Scientist: The target is an SRPBCC domain-containing protein from a Chloroflexota bacterium.

Target sequence: MTTRTDGTPIRHVVRVEAPIDIVRTYFTDPKRIVEWWPTRATVDLRVGGELKFEFDQPDGRTDSARGTFVELARDRIVLTWGFDRDAALPPGSSRVEITLEADGRATVVRLEHRGLPETHRRSHDDGWAYFLSRLTSVARSNA

Starting antibody Fv: VH: EVQLVESGGGLVQPKGSLKLSCAASGFTFSKYIMNWVRQAPGKGLEWVARIFLKSTGGVTYYADSVKDRFTISRDDSQSMLYLQMNNLKTEDTAMYYCVRYGFLYWGQGTSVTVSS VL: DIQMTQSPASLSASVGETVTITCRASGNIHKRLAWFQQKQGKSPQLLVYNADKLIDGVPSRFSGSGSGTQYSLKINSLQPEDFGSYYCQHYYLLPITFGGGTKLEIK

In silico complex, binder last:
């Protein structure tokens, strides 16, 4: 029996009608992060700094994700990612890479998620589609 | 056990003001996003306002029907949620519910009647 | 803003029958759809979230389904305790909106 980690990352591209500096705050500022992504967020915004995101579910459960910033540039943010109670995807076991590109008055957001076990690919692909659609709506409204 | 208990409802004249309270217990209040939802007599449910955590800036959001007239606020040290209602209109007449994020836990409601 | 259109507005059925209530969203809500039951004089109670996930303690005769803009709540083998009002709700984006409700009455 073989569990296989696919070398092909999950990729999403969305266009956000807001300037790059505004869009970047939705990945770095907890006040903005909670508008589209987790229910609660803490962020130590430095390379090597830890982030902790909590996702409250309607049934009363809370899913806790943790990560560490690997790269923090104006146009690129890289963080490790995993869930406290997920043996197949523990903290540090995967990597989220975000690239921002200015396009006139808008920003193109490219997201890649690497290191996901096969059992988690569809759920995370669906999850990113959902969350990134929220980001496009929320960031436009606040720009 | 999670409990949410609203108070402060009553009869008020149009253009008047009223402040609703919600006492929370059985959970760490400061860690939860909170909402107000209302229901006019014999009508459906309408979301009114949301307040995020103070630890992430305490951002507030409102339904268009109440924007600029209502203010949601929280006191985490006392586990209290508030709704300040100003410039009240007859269409604000409703049962007002305190609701925790996720919408699993609701209070029993407090009744507000706006009538001349 | 996303509006929820719920149908029917009222429904009469006998104990033991199966009923279906539907909700249509004016835009894709990515299965962030909840169903509530409200008994006369009581607060709403959450039954289903994420379109098809039952809250613990909700009888298995309740089931939710749907995706995109179209969603349904099905109640198999109606029991006397199932009558009351039902509401759908999206929680995809603010503002959160509810359907207009369905009053389920026992024939």
């Amino acid at each position: 029996m073989t569990t296989r980690t696919d070398g092909t990352p999950i990729r999403h591209v969305v266009r956000v009608e807001a300037p790059i500096d505004i869009v970047r705050t939705y990945f770095t500022d907890p006040k903005r992060i909670v508008e589209w992504w987790p229910t609660r967020a803490t962020v130590d915004l430095r390379v090597g700094g830890e982030l902790k995101f909590e996702f409250d579910q309607p049934d009363g459960r809370t899913d806790s994700a943790r990560g560490t910033f690997v790269e923090l540039a104006r146009d690129r943010i890289v963080l490790t990612w995993g869930f406290d109670r997920d043996a197949a995807l523990p903290p540090g076991s995967s990597r989220v890479e975000i690239t921002l590109e200015a396009d006139g008055r808008a920003t193109v957001v490219r997201l890649e998620h690497r290191g996901l076990p096969e059992t988690h690919r569809r759920s995370h692909d669906d999850g990113w589609a959902y969350f990134l659609s929220r980001l496009t709506s929320v960031a436009r409204s606040n720009a | 056990e999670v409990q949410l208990v609203e108070s402060g409802g009553g009869l008020v004249q149009p253009k008047g003001s009223l402040k609703l309270s919600c006492a929370a217990s059985g959970f760490t209040f400061s860690k939860y996003i909170m909402n107000w939802v209302r229901q006019a007599p014999g009508k459906g449910l309408e979301w009114v306002a949301r307040i995020f955590l103070k630890s992430t800036g305490g951002v507030t959001y409102y339904a268009d029907s109440v924007k600029d007239r209502f203010t949601i606020s929280r006191d985490d040290s006392q586990s209290m949620l508030y709704l300040q209602m100003n410039n009240l209109k007859t269409e604000d007449t409703a049962m007002y519910y305190c609701v925790r994020y996720g919408f699993l836990y609701w209070g029993q409601g407090t009744s507000v009647t706006v009538s001349s | 803003d996303i509006q929820m259109t719920q149908s029917p507005a009222s429904l009469s059925a006998s104990v033991g029958e199966t009923v279906t209530i539907t909700c249509r969203a004016s835009g894709n809500i990515h299965k962030r759809l909840a169903w509530f039951q409200q008994k006369q004089g009581k607060s709403p109670q959450l039954l289903v979230y994420n379109a098809d996930k039952l809250i613990d303690g909700v009888p298995s005769r309740f089931s939710g389904s749907g995706s995109g803009t179209q969603y349904s709540l099905k109640i198999n083998s109606l029991q006397p305790e199932d009558f009351g009002s039902y509401y759908c709700q999206h929680y995809y984006l603010l503002p959160i909106t509810f359907g207009g409700g369905t009053k389920l009455e026992i024939k």

All structures and binding effects here are computed predictions, not measurements.

The first variant changes H:leucine 104 to asparagine and L:arginine 32 to phenylalanine, numbering sequentially along the heavy (H:) and light (L:) chains. The original residues rest against the target's Asp59 and Tyr130, respectively. Would you expect this to improve, impair or maintain binding?

Colleague: It is predicted to impair binding severely. No reliable bound arrangement emerges, so there are no new contacts to read, and neither change can be blamed alone. The starting design remains the baseline.

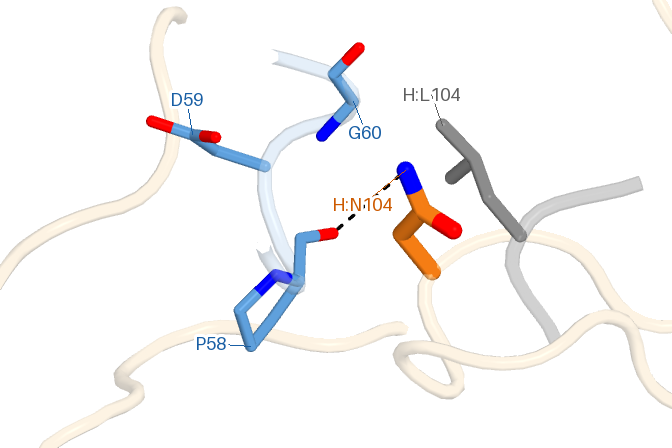
H:leucine 104 to asparagine beside the target's Pro58, Asp59 and Gly60, with the old side chain gray, the new one orange and target residues blue. In every panel, a dashed line is a polar contact in that particular model; the text follows the consensus of the predictions, so the two can differ.

Scientist: Take H:tyrosine 32 to arginine, in CDR-H1, with H:leucine 104 to tyrosine, in CDR-H3. H:Tyr32 only grazes the target's Asp56, while H:Leu104 lies against Asp59. Favourable or unfavourable?

Colleague: Favourable in the prediction, and both changes enter the baseline. H:Arg32 forms a salt bridge with Asp56, despite sitting near the target's positively charged Arg40. H:Tyr104 gives up Asp59 and just brushes Pro58. The salt bridge is a plausible source of the gain, though the pair isn't separated here.

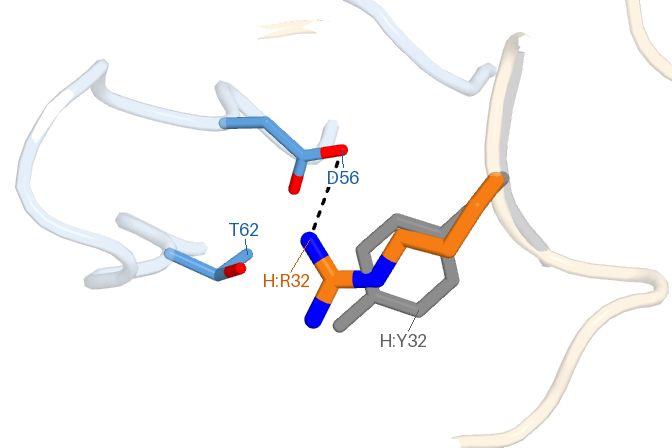
H:tyrosine 32 to arginine, with the target's Asp56 and Thr62.

Scientist: In CDR-H3, H:Tyr101 packs against the target's strand residues Thr39 and Asp56. Does H:tyrosine 101 to serine favour or disfavour predicted binding?

Colleague: It strongly disfavours predicted binding, leaving no dependable model of the complex. Serine keeps a hydroxyl but lacks the ring, which probably supplies the reach and surface needed to cover those residues. The tyrosine stays.

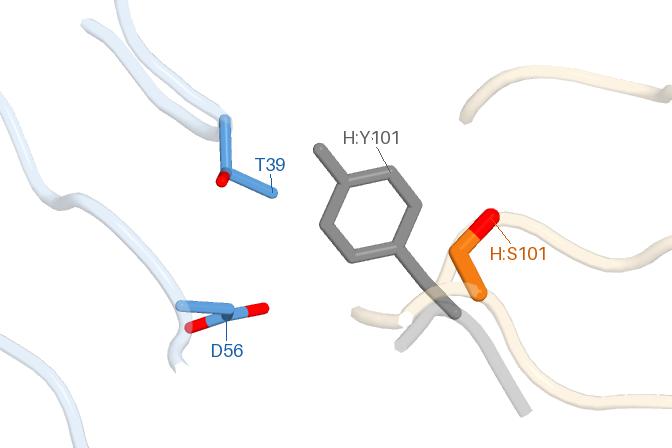
H:tyrosine 101 to serine, with the target's Thr39 and Asp56.

Scientist: What do you estimate for H:threonine 56 to tryptophan with L:tyrosine 91 to leucine? H:Thr56, in CDR-H2, sits against the target's helical Pro30 and Val34. L:Tyr91, in CDR-L3, meets Pro58.

Colleague: Binding is expected to suffer badly, and the antibody has no convincing placement. Tryptophan may crowd the helix, or leucine may replace the ring on Pro58 poorly. I can't tell which, and neither is kept.

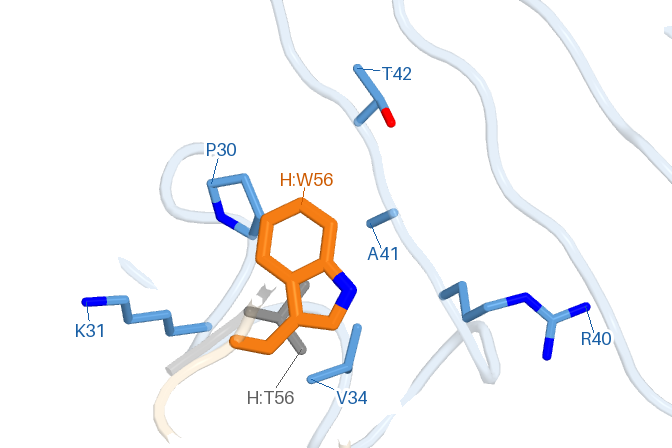
H:threonine 56 to tryptophan, with the target's Pro30, Lys31, Val34, Arg40, Ala41 and Thr42.

Scientist: How about H:threonine 56 to lysine alone, at that same contact with Pro30 and Val34?

Colleague: The prediction is unfavourable, so the baseline holds. H:Lys56 loses that packing and only skims the target's Lys31. A compact, branched side chain probably suits this small nonpolar patch better than a long, positive one beside another lysine.

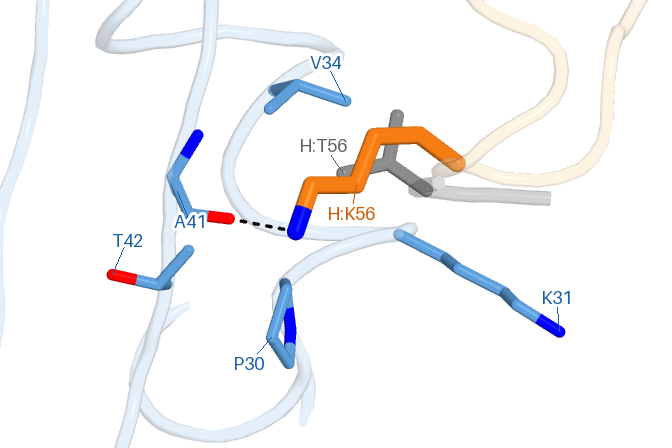
H:threonine 56 to lysine, with the target's Pro30, Lys31, Val34, Ala41 and Thr42.

Scientist: L:Ile55, in CDR-L2, packs against Asp59 in a target loop. Which way does L:isoleucine 55 to tryptophan push modelled binding?

Colleague: Heavily against it, by prediction. No trustworthy complex emerges. The broad indole ring may not fit where isoleucine does, but that is inference. The change is dropped.

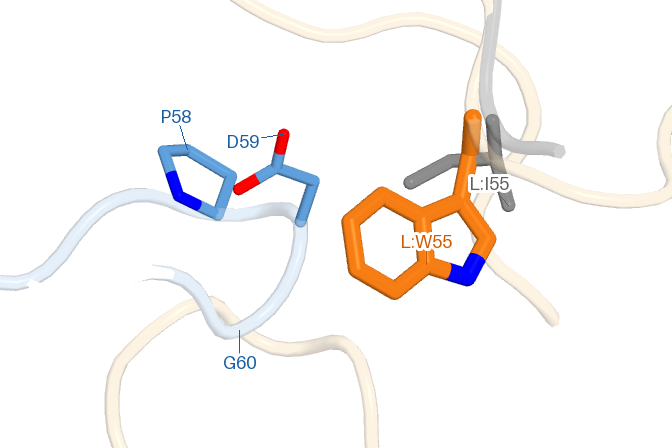
L:isoleucine 55 to tryptophan, overlaid on the baseline's pose, with the target's Pro58, Asp59 and Gly60.

Scientist: In CDR-L1, L:His30 contacts the target's Tyr130 and hydrogen-bonds to Ser133. Is L:histidine 30 to tyrosine expected to improve, impair or maintain binding?

Colleague: It is predicted to improve binding a great deal, and joins the baseline. L:Tyr30 lies across Ala129, Tyr130 and Ser133, without the hydrogen bond histidine made. Covering more of this helix with a larger aromatic ring seems to be worth more than that bond.

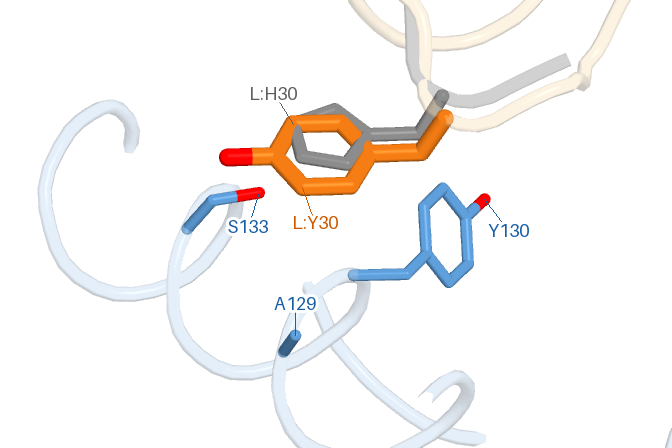
L:histidine 30 to tyrosine, with the target's Ala129, Tyr130 and Ser133.

Scientist: Back at the contact with the target's Asp59, is L:isoleucine 55 to alanine favourable or unfavourable?

Colleague: Very unfavourable, as modelled, and it isn't kept. L:Ala55 makes no lasting contact with the target. Taken with the tryptophan result, this suggests the position needs enough side chain to reach the loop, but not so much that it crowds it.

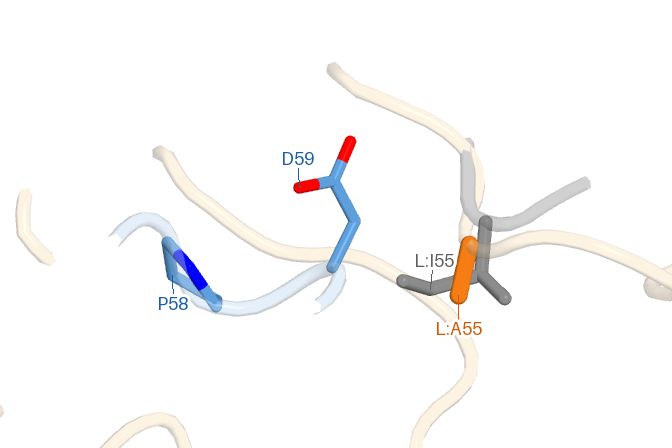
L:isoleucine 55 to alanine, with the target's Pro58 and Asp59.

Scientist: Consider L:tyrosine 92 to arginine with L:leucine 93 to phenylalanine, both in CDR-L3. L:Tyr92 packs against the target's Tyr130, Ser133 and Arg134, with a hydrogen bond to Ser133 and a backbone hydrogen bond to Arg134. L:Leu93 touches Arg134 and Ser137. Do these changes favour or disfavour computed binding?

Colleague: They are predicted to disfavour it sharply, with no credible bound structure. Arginine would remove a well-connected ring and put positive charge near Arg134, while phenylalanine might fit poorly. Either could be responsible, and both are discarded.

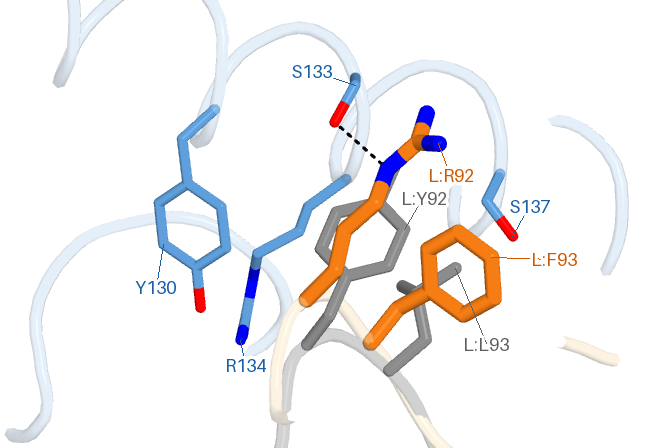
L:tyrosine 92 to arginine and L:leucine 93 to phenylalanine, with the target's Tyr130, Ser133, Arg134 and Ser137.

Scientist: L:Arg32, in CDR-L1, rests on the target's Tyr130. What is your estimate for L:arginine 32 to proline?

Colleague: It is expected to impair binding greatly, so arginine stays. L:Pro32 still packs against Tyr130, so the contacts don't explain the loss. Proline may distort the CDR, or arginine's long, charged side chain may suit an aromatic neighbour better.

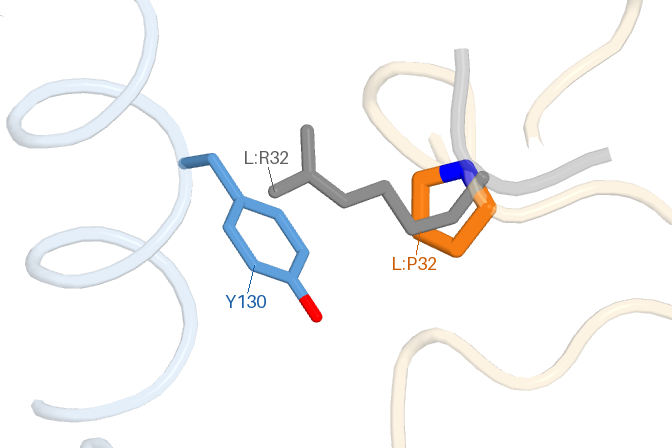
L:arginine 32 to proline, with the target's Tyr130.

Scientist: Now H:threonine 56 to tyrosine with L:tyrosine 30 to alanine. In this baseline, H:Thr56 touches the target's Val34, and L:Tyr30 covers Ala129, Tyr130 and Ser133. Favourable or not?

Colleague: Strongly unfavourable in the prediction, and neither carries forward. H:Tyr56 spreads over Pro30, Lys31, Val34 and Arg40, and hydrogen-bonds to the backbone of Ala41. H:Lys31 also gains packing on Arg40, and H:Tyr104 on Asp59. But L:Ala30 has no stable contact, and L:Tyr92 stops packing against Arg134. The light chain's losses may outweigh the heavy chain's gains, although H:Tyr56 could carry its own cost.

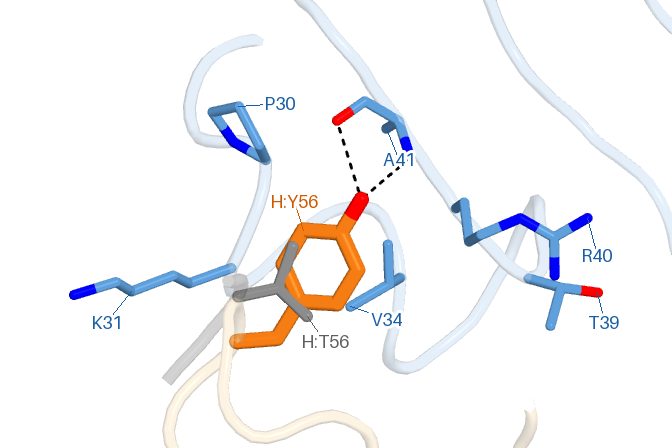
H:threonine 56 to tyrosine, with the target's Pro30, Lys31, Val34, Thr39, Arg40 and Ala41.

Scientist: What about H:lysine 31 to arginine with H:tyrosine 104 to leucine? H:Lys31, in CDR-H1, makes a backbone hydrogen bond to the target's Arg40, and H:Tyr104 just brushes Pro58.

Colleague: The pair favours predicted binding and becomes the baseline. H:Arg31 keeps the backbone bond, packs against Arg40 despite their like charges, and forms a salt bridge with Glu54. The restored H:Leu104 meets Asp59 again, and L:Tyr91 regains Pro58. Both the salt bridge and the loop packing could contribute.

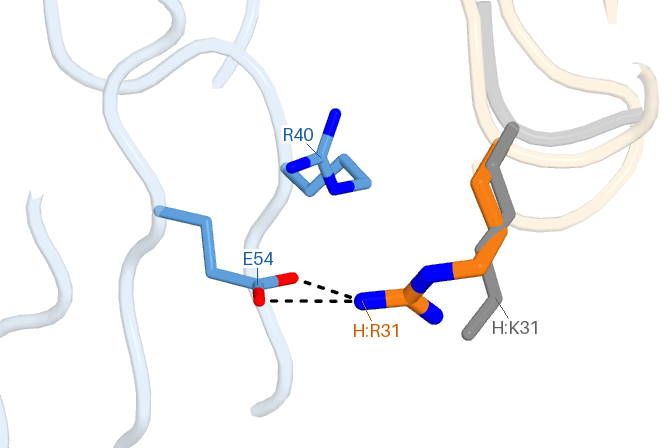
H:lysine 31 to arginine, with the target's Arg40 and Glu54.

Scientist: Take H:tyrosine 101 to asparagine with L:tyrosine 30 to threonine. The first ring sits on the target's Thr39 and Asp56, the second on Ala129, Tyr130 and Ser133. Is predicted binding improved, impaired or maintained?

Colleague: Much impaired, as modelled, so both tyrosines stay. H:Asn101 holds no consistent contact, and L:Thr30 hardly reaches Tyr130. L:Tyr91 gains a backbone hydrogen bond to Tyr130, but L:Tyr92 loses its packing and backbone bond with Arg134. The blame can't be divided, but the result fits the earlier signs that both positions want large rings.

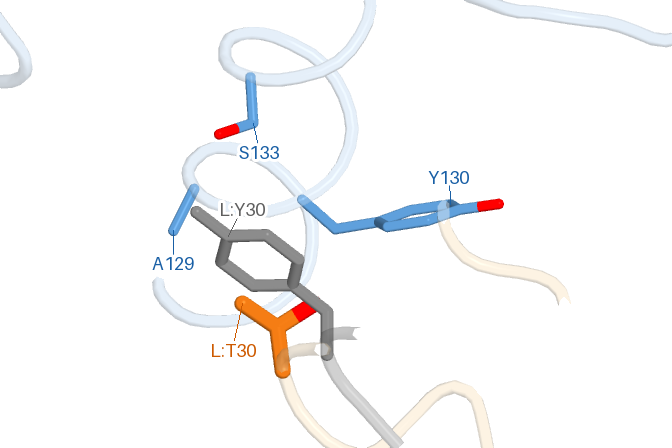
L:tyrosine 30 to threonine, with the target's Ala129, Tyr130 and Ser133.

Scientist: H:Gly102, in CDR-H3, scarcely touches the target's Pro58, while L:Tyr91 packs against it. Is H:glycine 102 to leucine with L:tyrosine 91 to aspartate favourable or unfavourable?

Colleague: Neither; it looks about neutral in the prediction, and the baseline stands. H:Leu102 packs against Asp56, Gln57 and Pro58, while L:Asp91 leaves Pro58 and grazes Tyr130. One chain may be taking over the loop contact that the other gives up.

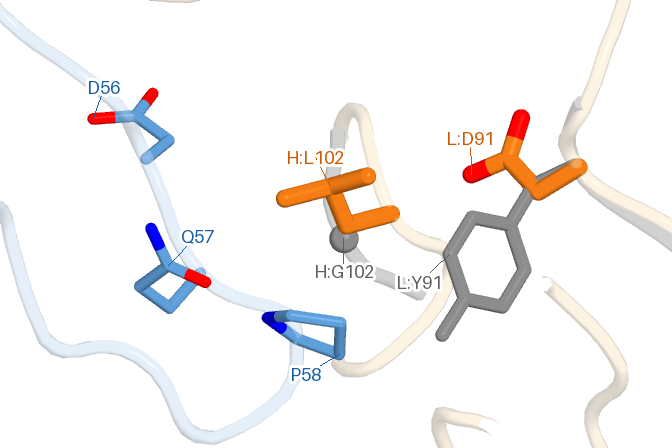
H:glycine 102 to leucine and L:tyrosine 91 to aspartate, with the target's Asp56, Gln57 and Pro58.

Scientist: Which design comes out best overall?

Colleague: The one with H:lysine 31 to arginine, H:tyrosine 32 to arginine and L:histidine 30 to tyrosine, and with leucine restored at H:104. It is predicted to bind far better than the start, with a confidently modelled interface.

Final sequence: VH: EVQLVESGGGLVQPKGSLKLSCAASGFTFSRRIMNWVRQAPGKGLEWVARIFLKSTGGVTYYADSVKDRFTISRDDSQSMLYLQMNNLKTEDTAMYYCVRYGFLYWGQGTSVTVSS VL: DIQMTQSPASLSASVGETVTITCRASGNIYKRLAWFQQKQGKSPQLLVYNADKLIDGVPSRFSGSGSGTQYSLKINSLQPEDFGSYYCQHYYLLPITFGGGTKLEIK

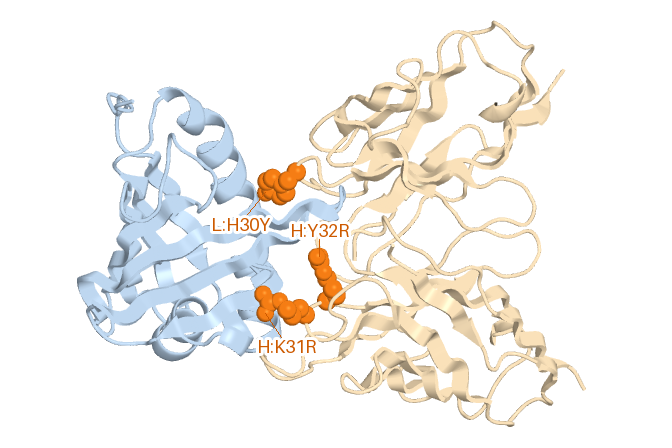
The whole final complex, with the target pale blue, the binder pale orange and side chains that differ from the start as orange spheres.

Scientist: So what does this target want from a binder?

Colleague: On the target's helix around Tyr130, the predictions favour aromatic coverage, most clearly from L:Tyr30, alongside L:Arg32, L:Tyr92 and L:Leu93. On its strands, they favour H:Tyr101 over Thr39 and Asp56, with H:Arg31 and H:Arg32 reaching Glu54 and Asp56, though each arginine arrives with a second change.

At the target's Pro58 and Asp59 loop, they favour medium-sized aliphatic side chains, L:Ile55 and probably H:Leu104, with L:Tyr49 hydrogen-bonding to Asp59. L:Tyr91 covers Pro58 but appears replaceable when H:102 is leucine. Against Pro30 and Val34, compact H:Thr56 fares best.

They argue against small side chains at H:101 or L:30, alanine or tryptophan at L:55, lysine at H:56 and proline at L:32.